# Shaping a minibinder for phosphinothricin acetyltransferase

The target is phosphinothricin acetyltransferase from a Bacteroidota bacterium.

Target sequence: MSSIQIREAQVSDAGPITNIYNYYIRETILTFDLDEIGISDFEKKIPTIQKSYPFIVATQNNRVIGYAYASQWKTKAAYKHTAETTIYMNPDDRSKGTGLRLYNALLSSMPLYDLVTAIGGITIPNEASIKLHKKLGFHKVAEFKKVGFKFDEWIDVEYWQKHVG

Starting binder: MAEEFTEEEIEELMEKAEKVLEKFFKKMDIDEEMQEKMYERLEELAERNPESLLNPVGFSNPETPFNYFEFVEKRLQ

Computed backbone of the complex, before any changes:
Amino acid sequence: MSSIQIREAQVSDAGPITNIYNYYIRETILTFDLDEIGISDFEKKIPTIQKSYPFIVATQNNRVIGYAYASQWKTKAAYKHTAETTIYMNPDDRSKGTGLRLYNALLSSMPLYDLVTAIGGITIPNEASIKLHKKLGFHKVAEFKKVGFKFDEWIDVEYWQKHVG
Amino acid sequence: MAEEFTEEEIEELMEKAEKVLEKFFKKMDIDEEMQEKMYERLEELAERNPESLLNPVGFSNPETPFNYFEFVEKRLQ
């Protein structure tokens, strides 16, 4: 249980991260990407995000079991101190509390990147993610009804907010 | 800002930063390279001014002041 470590993502993590993300594309409503992506997308995304935002992974026995990052919320310059947060756990992860630990590490890094506000988008239903965000001190600030369409169903999205600065 | 930090006050802030971050790194099992990067970011912020050790963003609302070490300590619960 205690072999889990948190570290900066590296470009060599793109393969494992892509495998995690493609699982969620295929099997869940937790991302609105509809088609699986290639490894090159994360090979480019990791260093691009890391110029301005944290991108970290949780590892167990040198295997990536989750990743998290902050990213640009909106492009207009006045938004530069607000970031969207993203976290995905390897579906095979059997540990308890690793998602909470990984997200806490992300949130604790964010002030060091000149970030004040964290915004998390949650596709509904997702009781696990809601519980995680509540435990981290986020609060719900918006509901968008029927904004996603996947698996022949209309899907709602909630936005949750926490000040980190 | 009208107030200046003394050399002793800066040393106290750095000691507090080390203690808070040490507890955080241990609890979260942060690897050494990531620890080094977070210390480097704090150091860069402190070079701009010592207040950055408390509030890295520097845009705190006076009505809702931010203190980075308190923020991190809440994560240690």

Every structure and outcome here comes from computation, not laboratory measurement.

## The target's strand edge and neighbouring helix

Problem: How does the Asp29Asn/Lys37Ser/Pro56Val/Phe59Met variant bind compared with the starting binder, our first reference?

Solution: It is predicted to bind more tightly and becomes the reference. Binder loop residue 29 trades a salt bridge with target Arg101 for hydrogen bonds to target Ser3 and Ile4. Binder Ser37 hydrogen-bonds to target Glu8, where lysine only packed. Binder Val56 keeps proline's contacts, while Met59 moves from target His81 to Ser108 and Pro111. The pose also shifts, so no single change earns the credit.

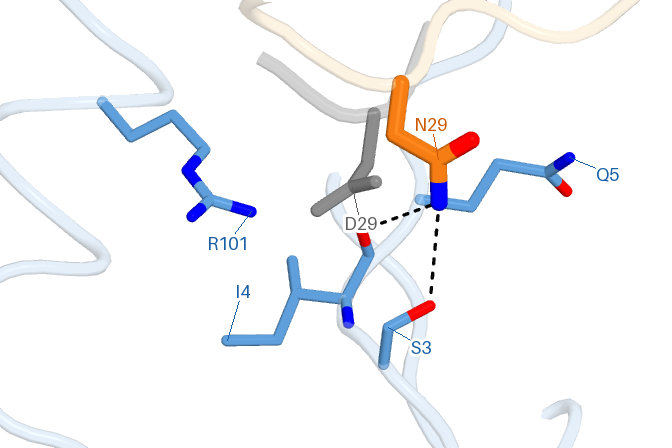
Asp29Asn, old side chain gray and new orange, with target Ser3, Ile4, Gln5 and Arg101 in blue. The close-ups each come from a single predicted structure, whose polar contacts are dashed; the text counts only contacts that most of the models share.

Problem: Does Glu11Lys/Asp31Ser improve, impair or maintain binding?

Solution: It likely maintains predicted binding, and the reference stays. Binder position 11 makes no lasting contact either way. Serine keeps aspartate's hydrogen bond to target Ile6, which needs only backbone atoms.

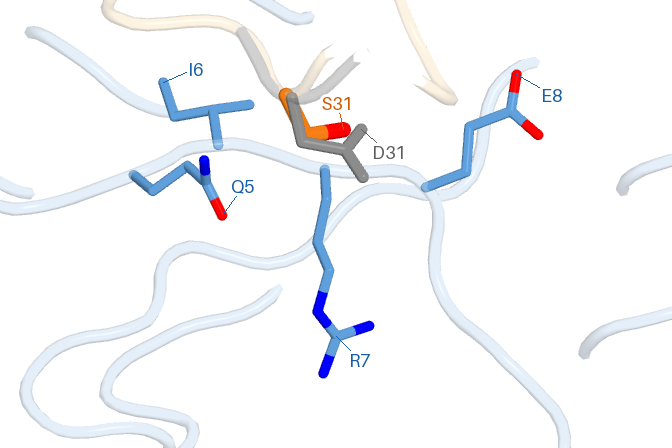
Asp31Ser beside target Gln5, Ile6, Arg7 and Glu8.

Problem: What is the impact of Asn29His/Ile30Leu/Glu33Met on binding strength?

Solution: Predicted strength falls sharply, leaving no reliable pose. In the reference, Asn29 and Ile30 fit along target residues Ser3 to Ile6, while binder Glu33 is peripheral. Reshaping the loop may spoil that fit.

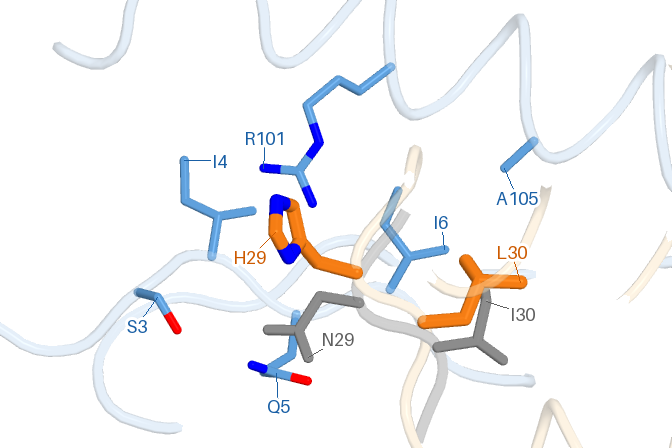
Asn29His/Ile30Leu near target Ser3, Ile4, Gln5 and Ile6.

Problem: Does Phe5Leu/Met28Tyr/Asp31Ser cost any binding?

Solution: No, it gains predicted binding and becomes the reference. Binder Met28 touched only target Asn104, whereas tyrosine also reaches target Ile6, Arg101 and Ala105. Its broad ring plausibly bridges strand and helix, though it is not tested alone. Binder Leu5 makes no steady contact, and Ser31 preserves the backbone pairing.

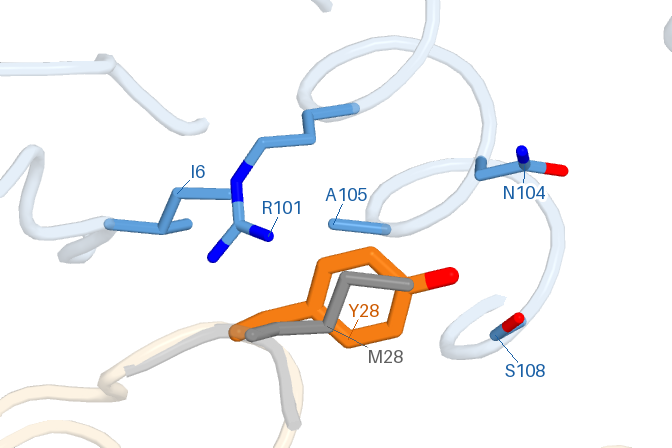
Met28Tyr with target Ile6, Arg101, Asn104 and Ala105.

Problem: How does Met34Glu/Leu45Phe bind compared with the reference?

Solution: It is predicted to bind far more weakly, with no dependable pose. Binder Met34 lay against target Ile6 and Ile56, where burying a charge would probably be costly. Phenylalanine may also fit poorly beside target Asp114.

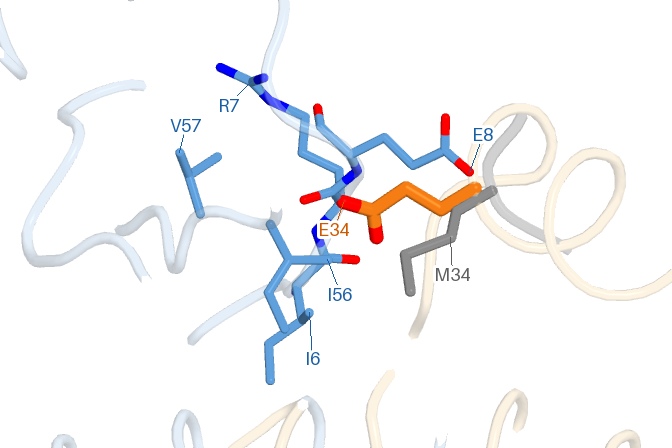
Met34Glu, overlaid on the reference pose, with target Ile6, Arg7, Glu8 and Ile56.

Problem: Does Phe24Met/Tyr28Pro/Asn29Ile/Arg41Lys improve, impair or maintain binding?

Solution: It likely impairs predicted binding severely, and its placement is uncertain. Two binder rings that rested on the target helix disappear, as does asparagine's hydrogen-bonding amide. Proline may also distort the binder's first helix, and lysine may not reproduce arginine's bond to target Tyr113.

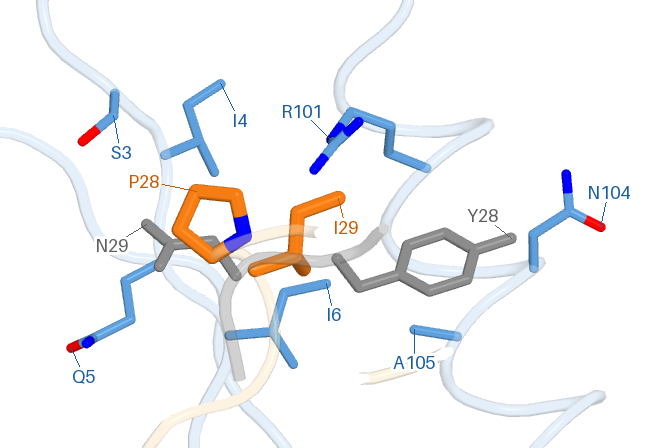
Tyr28Pro/Asn29Ile, overlaid on the reference pose, with target Ile4, Ile6, Arg101 and Asn104.

Problem: What does Phe24Trp/Tyr28Met do to binding strength?

Solution: Predicted strength decreases. Binder Trp24 adds contact with target Ser109, but methionine gives up tyrosine's packing against target Ile6, Arg101 and Ala105. The larger ring apparently cannot compensate, or is itself unhelpful.

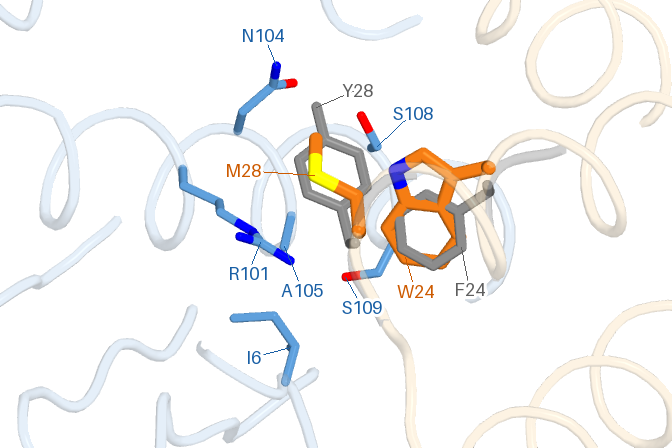
Phe24Trp/Tyr28Met with target Ile6, Arg101, Ala105 and Ser109.

Problem: Does Leu21His/Phe24Trp cost any binding?

Solution: Yes, much predicted binding is lost. Binder His21 presses a polar ring against target Leu112, which leucine only grazed. Tryptophan hydrogen-bonds to target Ser108 but leaves target Ala105, and binder Tyr28 loses target Ile6 and Arg101. The added bulk may displace the tyrosine.

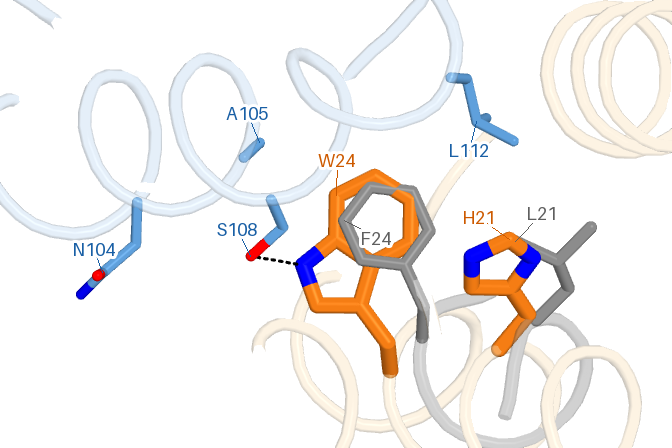
Leu21His/Phe24Trp with target Asn104, Ala105, Ser108 and Leu112.

## Between the strand edge and target Leu112

Problem: How does Ser31Asn/Leu42Glu/Asn55His bind compared with the reference?

Solution: Modelled binding is far weaker, without a trustworthy pose. Binder Leu42 rested on target Leu112, a poor partner for a carboxylate. The other changes, beside the target's strand and its Gly165, may contribute.

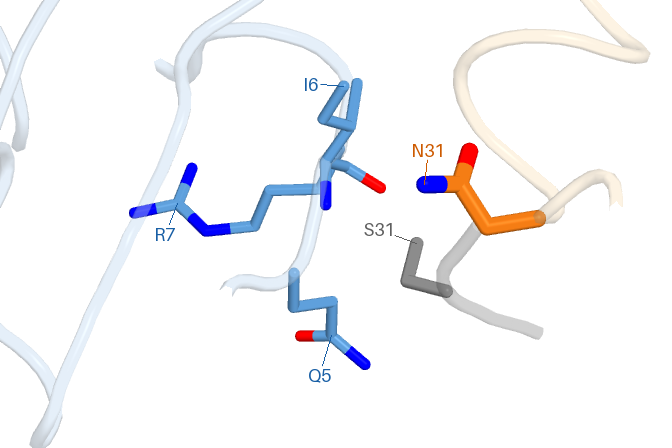
Ser31Asn, overlaid on the reference pose, with target Gln5, Ile6 and Arg7.

Problem: Does Leu42Ala/Ser60Leu improve, impair or maintain binding?

Solution: It likely improves predicted binding and becomes the reference. Binder Ala42 only brushes target Leu112, where leucine packed, and binder Leu60 gains a glancing contact with target Ser108. These contacts do not explain the gain.

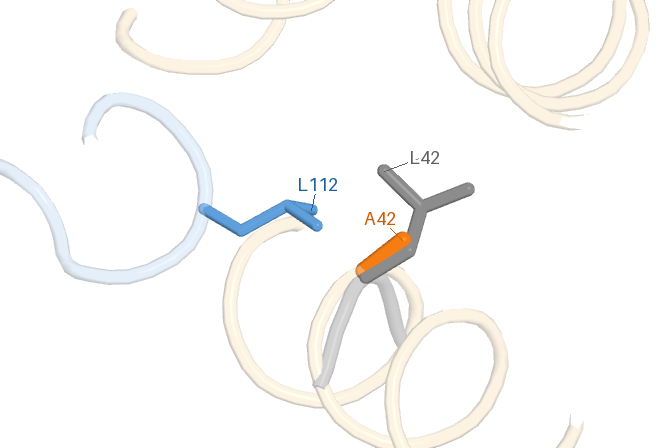
Leu42Ala beside target Leu112.

Problem: How does Lys27Ile/Ile30Val affect binding strength?

Solution: Predicted strength is essentially unaffected, so the reference stays. Binder residue 27 bonds to target Arg101 through its backbone, which isoleucine preserves. The shorter valine eases off target Ile6, perhaps offset by a new backbone bond there from binder Tyr28.

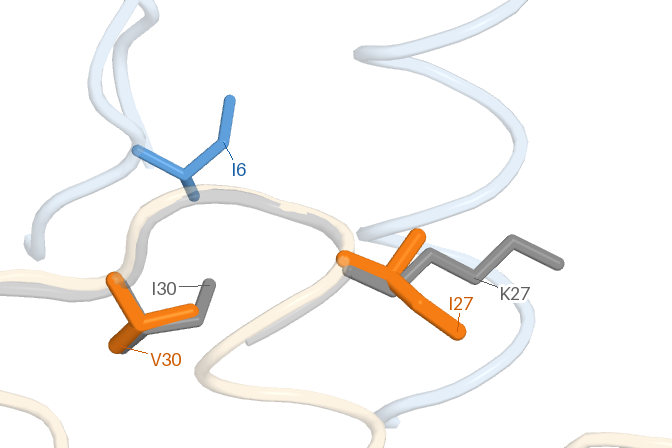
Lys27Ile/Ile30Val with target Ile6.

Problem: Does Ser37Asn/Leu45Phe cost any binding?

Solution: Yes, the predicted loss is large. Binder Asn37 retains the hydrogen bond to target Glu8, but phenylalanine only skims target Asp114, where leucine packed. Binder Ser52 also loses its bond to that aspartate, suggesting the ring disturbs this polar edge.

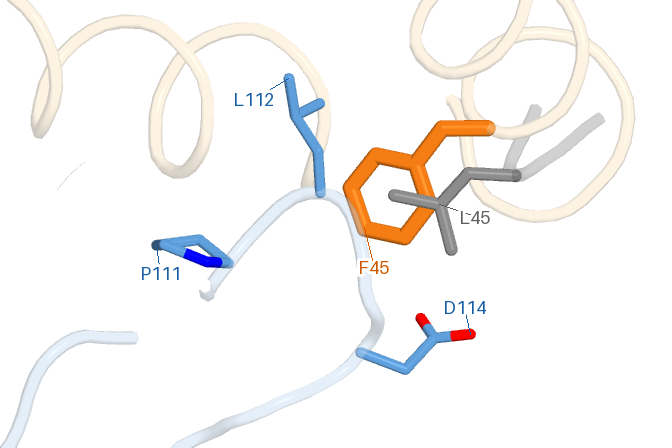
Leu45Phe with target Pro111, Leu112 and Asp114.

Problem: How does Phe24Tyr/Ser31Tyr/Ala42Tyr/Met59Thr bind compared with the reference?

Solution: It is expected to bind far more weakly. Binder Tyr24, Tyr31 and Thr59 all add hydrogen bonds, while Tyr42 still scarcely reaches target Leu112. Target Asp114 gains a salt bridge with binder Arg48 but loses binder Leu45 and Ser52. The new polar contacts may not repay the cost of shedding water.

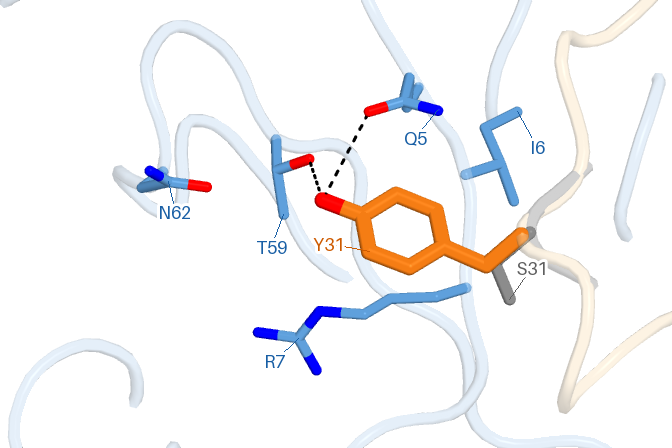
Ser31Tyr with target Gln5, Ile6, Arg7 and Thr59.

## The target's Asp114 loop and the wider interface

Problem: Does Arg41Thr/Leu45Pro/Asn55Tyr improve, impair or maintain binding?

Solution: It likely impairs predicted binding greatly, and no convincing pose emerges. Threonine lacks arginine's reach toward target Leu112 and Tyr113, and proline probably disrupts the binder's second helix. Tyrosine adds bulk where asparagine met target Gly165.

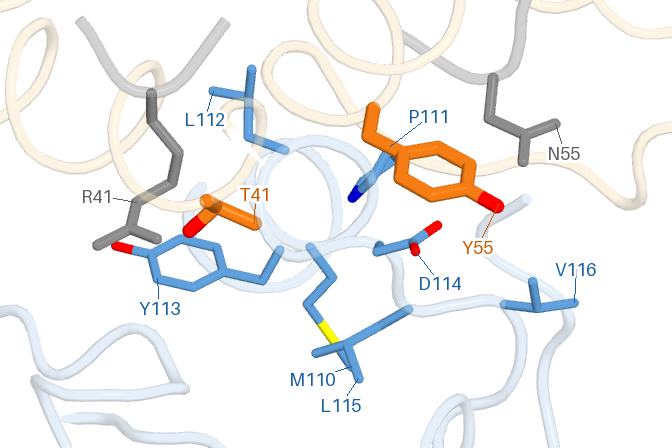
Arg41Thr/Asn55Tyr, overlaid on the reference pose, with target Pro111, Leu112, Tyr113 and Asp114.

Problem: What is the impact of Leu45Ala/Val56Ala on binding strength?

Solution: Computed strength decreases. Binder Ala45 no longer reaches target Asp114, and binder Ala56 offers less nonpolar surface to target Pro111 and Leu112. Extra contacts from binder Met59 apparently do not make up the difference.

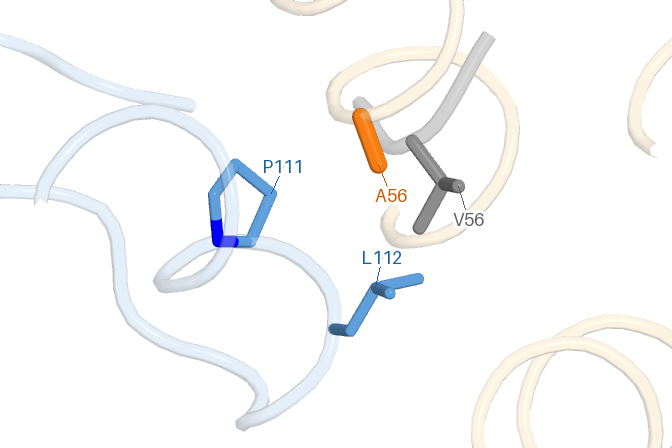
Val56Ala with target Pro111 and Leu112.

Problem: Does Ala17Val/Glu70Lys cost any binding?

Solution: No, predicted binding rises, and this variant becomes the reference. Neither position steadily touches the target, before or after. Binder Met59 gains a backbone bond to target Ser108, while binder Met38 leaves target Ser109. The benefit may be indirect, through helix packing or charge.

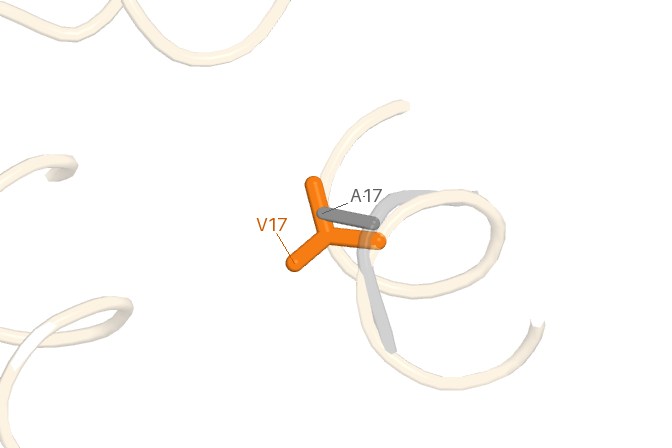
Ala17Val, with no target residue near enough to draw.

Problem: How does Glu51Asn/Ser52Gly/Asn55Asp/Tyr68Arg bind compared with the reference?

Solution: It is predicted to bind more weakly. Binder Gly52 loses serine's hydrogen bond to target Asp114 and may loosen its own helix. Binder Asp55 still meets target Gly165, possibly bringing its charge near the terminal carboxylate. The other two positions remain without stable contacts.

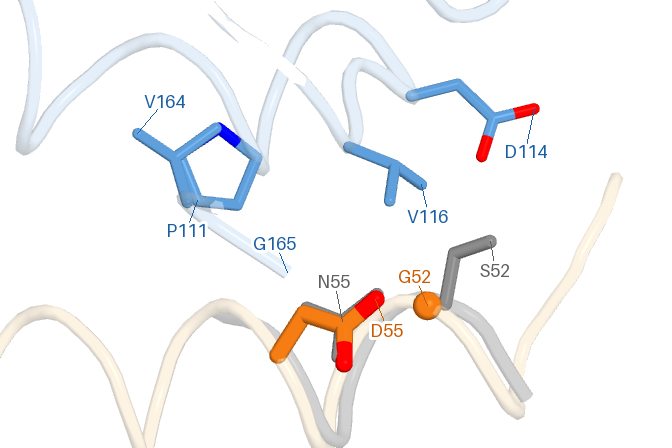
Ser52Gly/Asn55Asp with target Pro111, Asp114 and Gly165.

Problem: Does Glu18Tyr/Tyr28Glu/Ala42Leu/Ser52Ala improve, impair or maintain binding?

Solution: It likely impairs predicted binding heavily. Binder Glu28 exchanges tyrosine's broad packing for a salt bridge with target Arg101, and binder Ala52 loses the hydrogen bond to target Asp114. Binder Leu42 regains packing against target Leu112 as binder Arg41 and Leu45 lose it, while Tyr18 makes no lasting contact. The losses seem to outweigh the new charge pair.

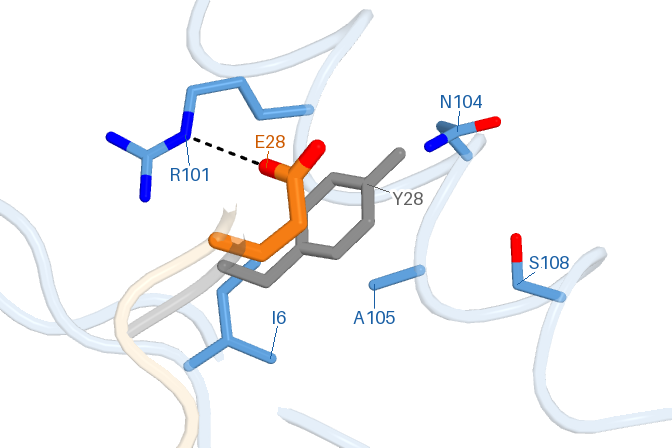
Tyr28Glu with target Ile6, Arg101, Asn104 and Ala105.

## The whole interface

The best design carries Phe5Leu/Ala17Val/Met28Tyr/Asp29Asn/Asp31Ser/Lys37Ser/Leu42Ala/Pro56Val/Phe59Met/Ser60Leu/Glu70Lys. It has a confidently modelled interface and is predicted to bind far better than the start.

Final binder: MAEELTEEEIEELMEKVEKVLEKFFKKYNISEEMQESMYERAEELAERNPESLLNVVGMLNPETPFNYFKFVEKRLQ

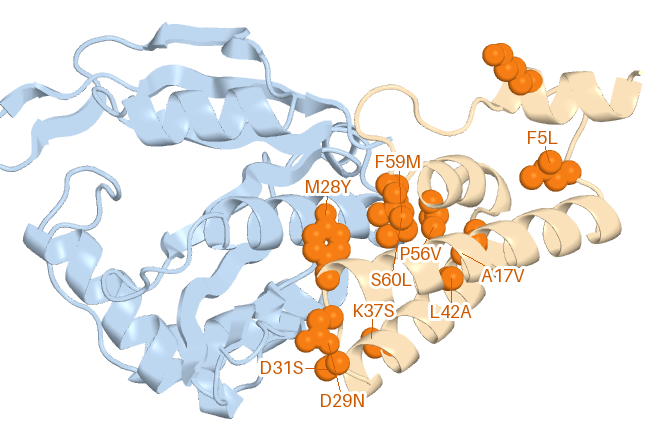
The final complex, target pale blue and binder pale orange, with side chains that differ from the start as orange spheres.

Because every variant combines changes, preferences at single positions are inferences. Along the target's strand edge, the predictions favor binder Asn29 and a small residue at 31, both pairing with the backbone of target Ile6. Nonpolar binder Ile30 and Met34 cover that isoleucine, and binder Ser37 offers a hydroxyl to target Glu8.

Against the target helix, they favor aromatic Phe24 and Tyr28 on the binder. Around target Pro111 to Asp114, they favor the binder's long Arg41, small Ala42 and aliphatic Leu45 and Val56, with Asn49 and Ser52 donating hydrogen bonds to the aspartate.

The predictions disfavor binders with proline at 28 or 45, glutamate at packing positions 28, 34 or 42, larger rings at 24, or phenylalanine at 45. Overall, they favor preserving close packing and the hydrogen bonds to target Asp114 over adding polar contacts at their expense.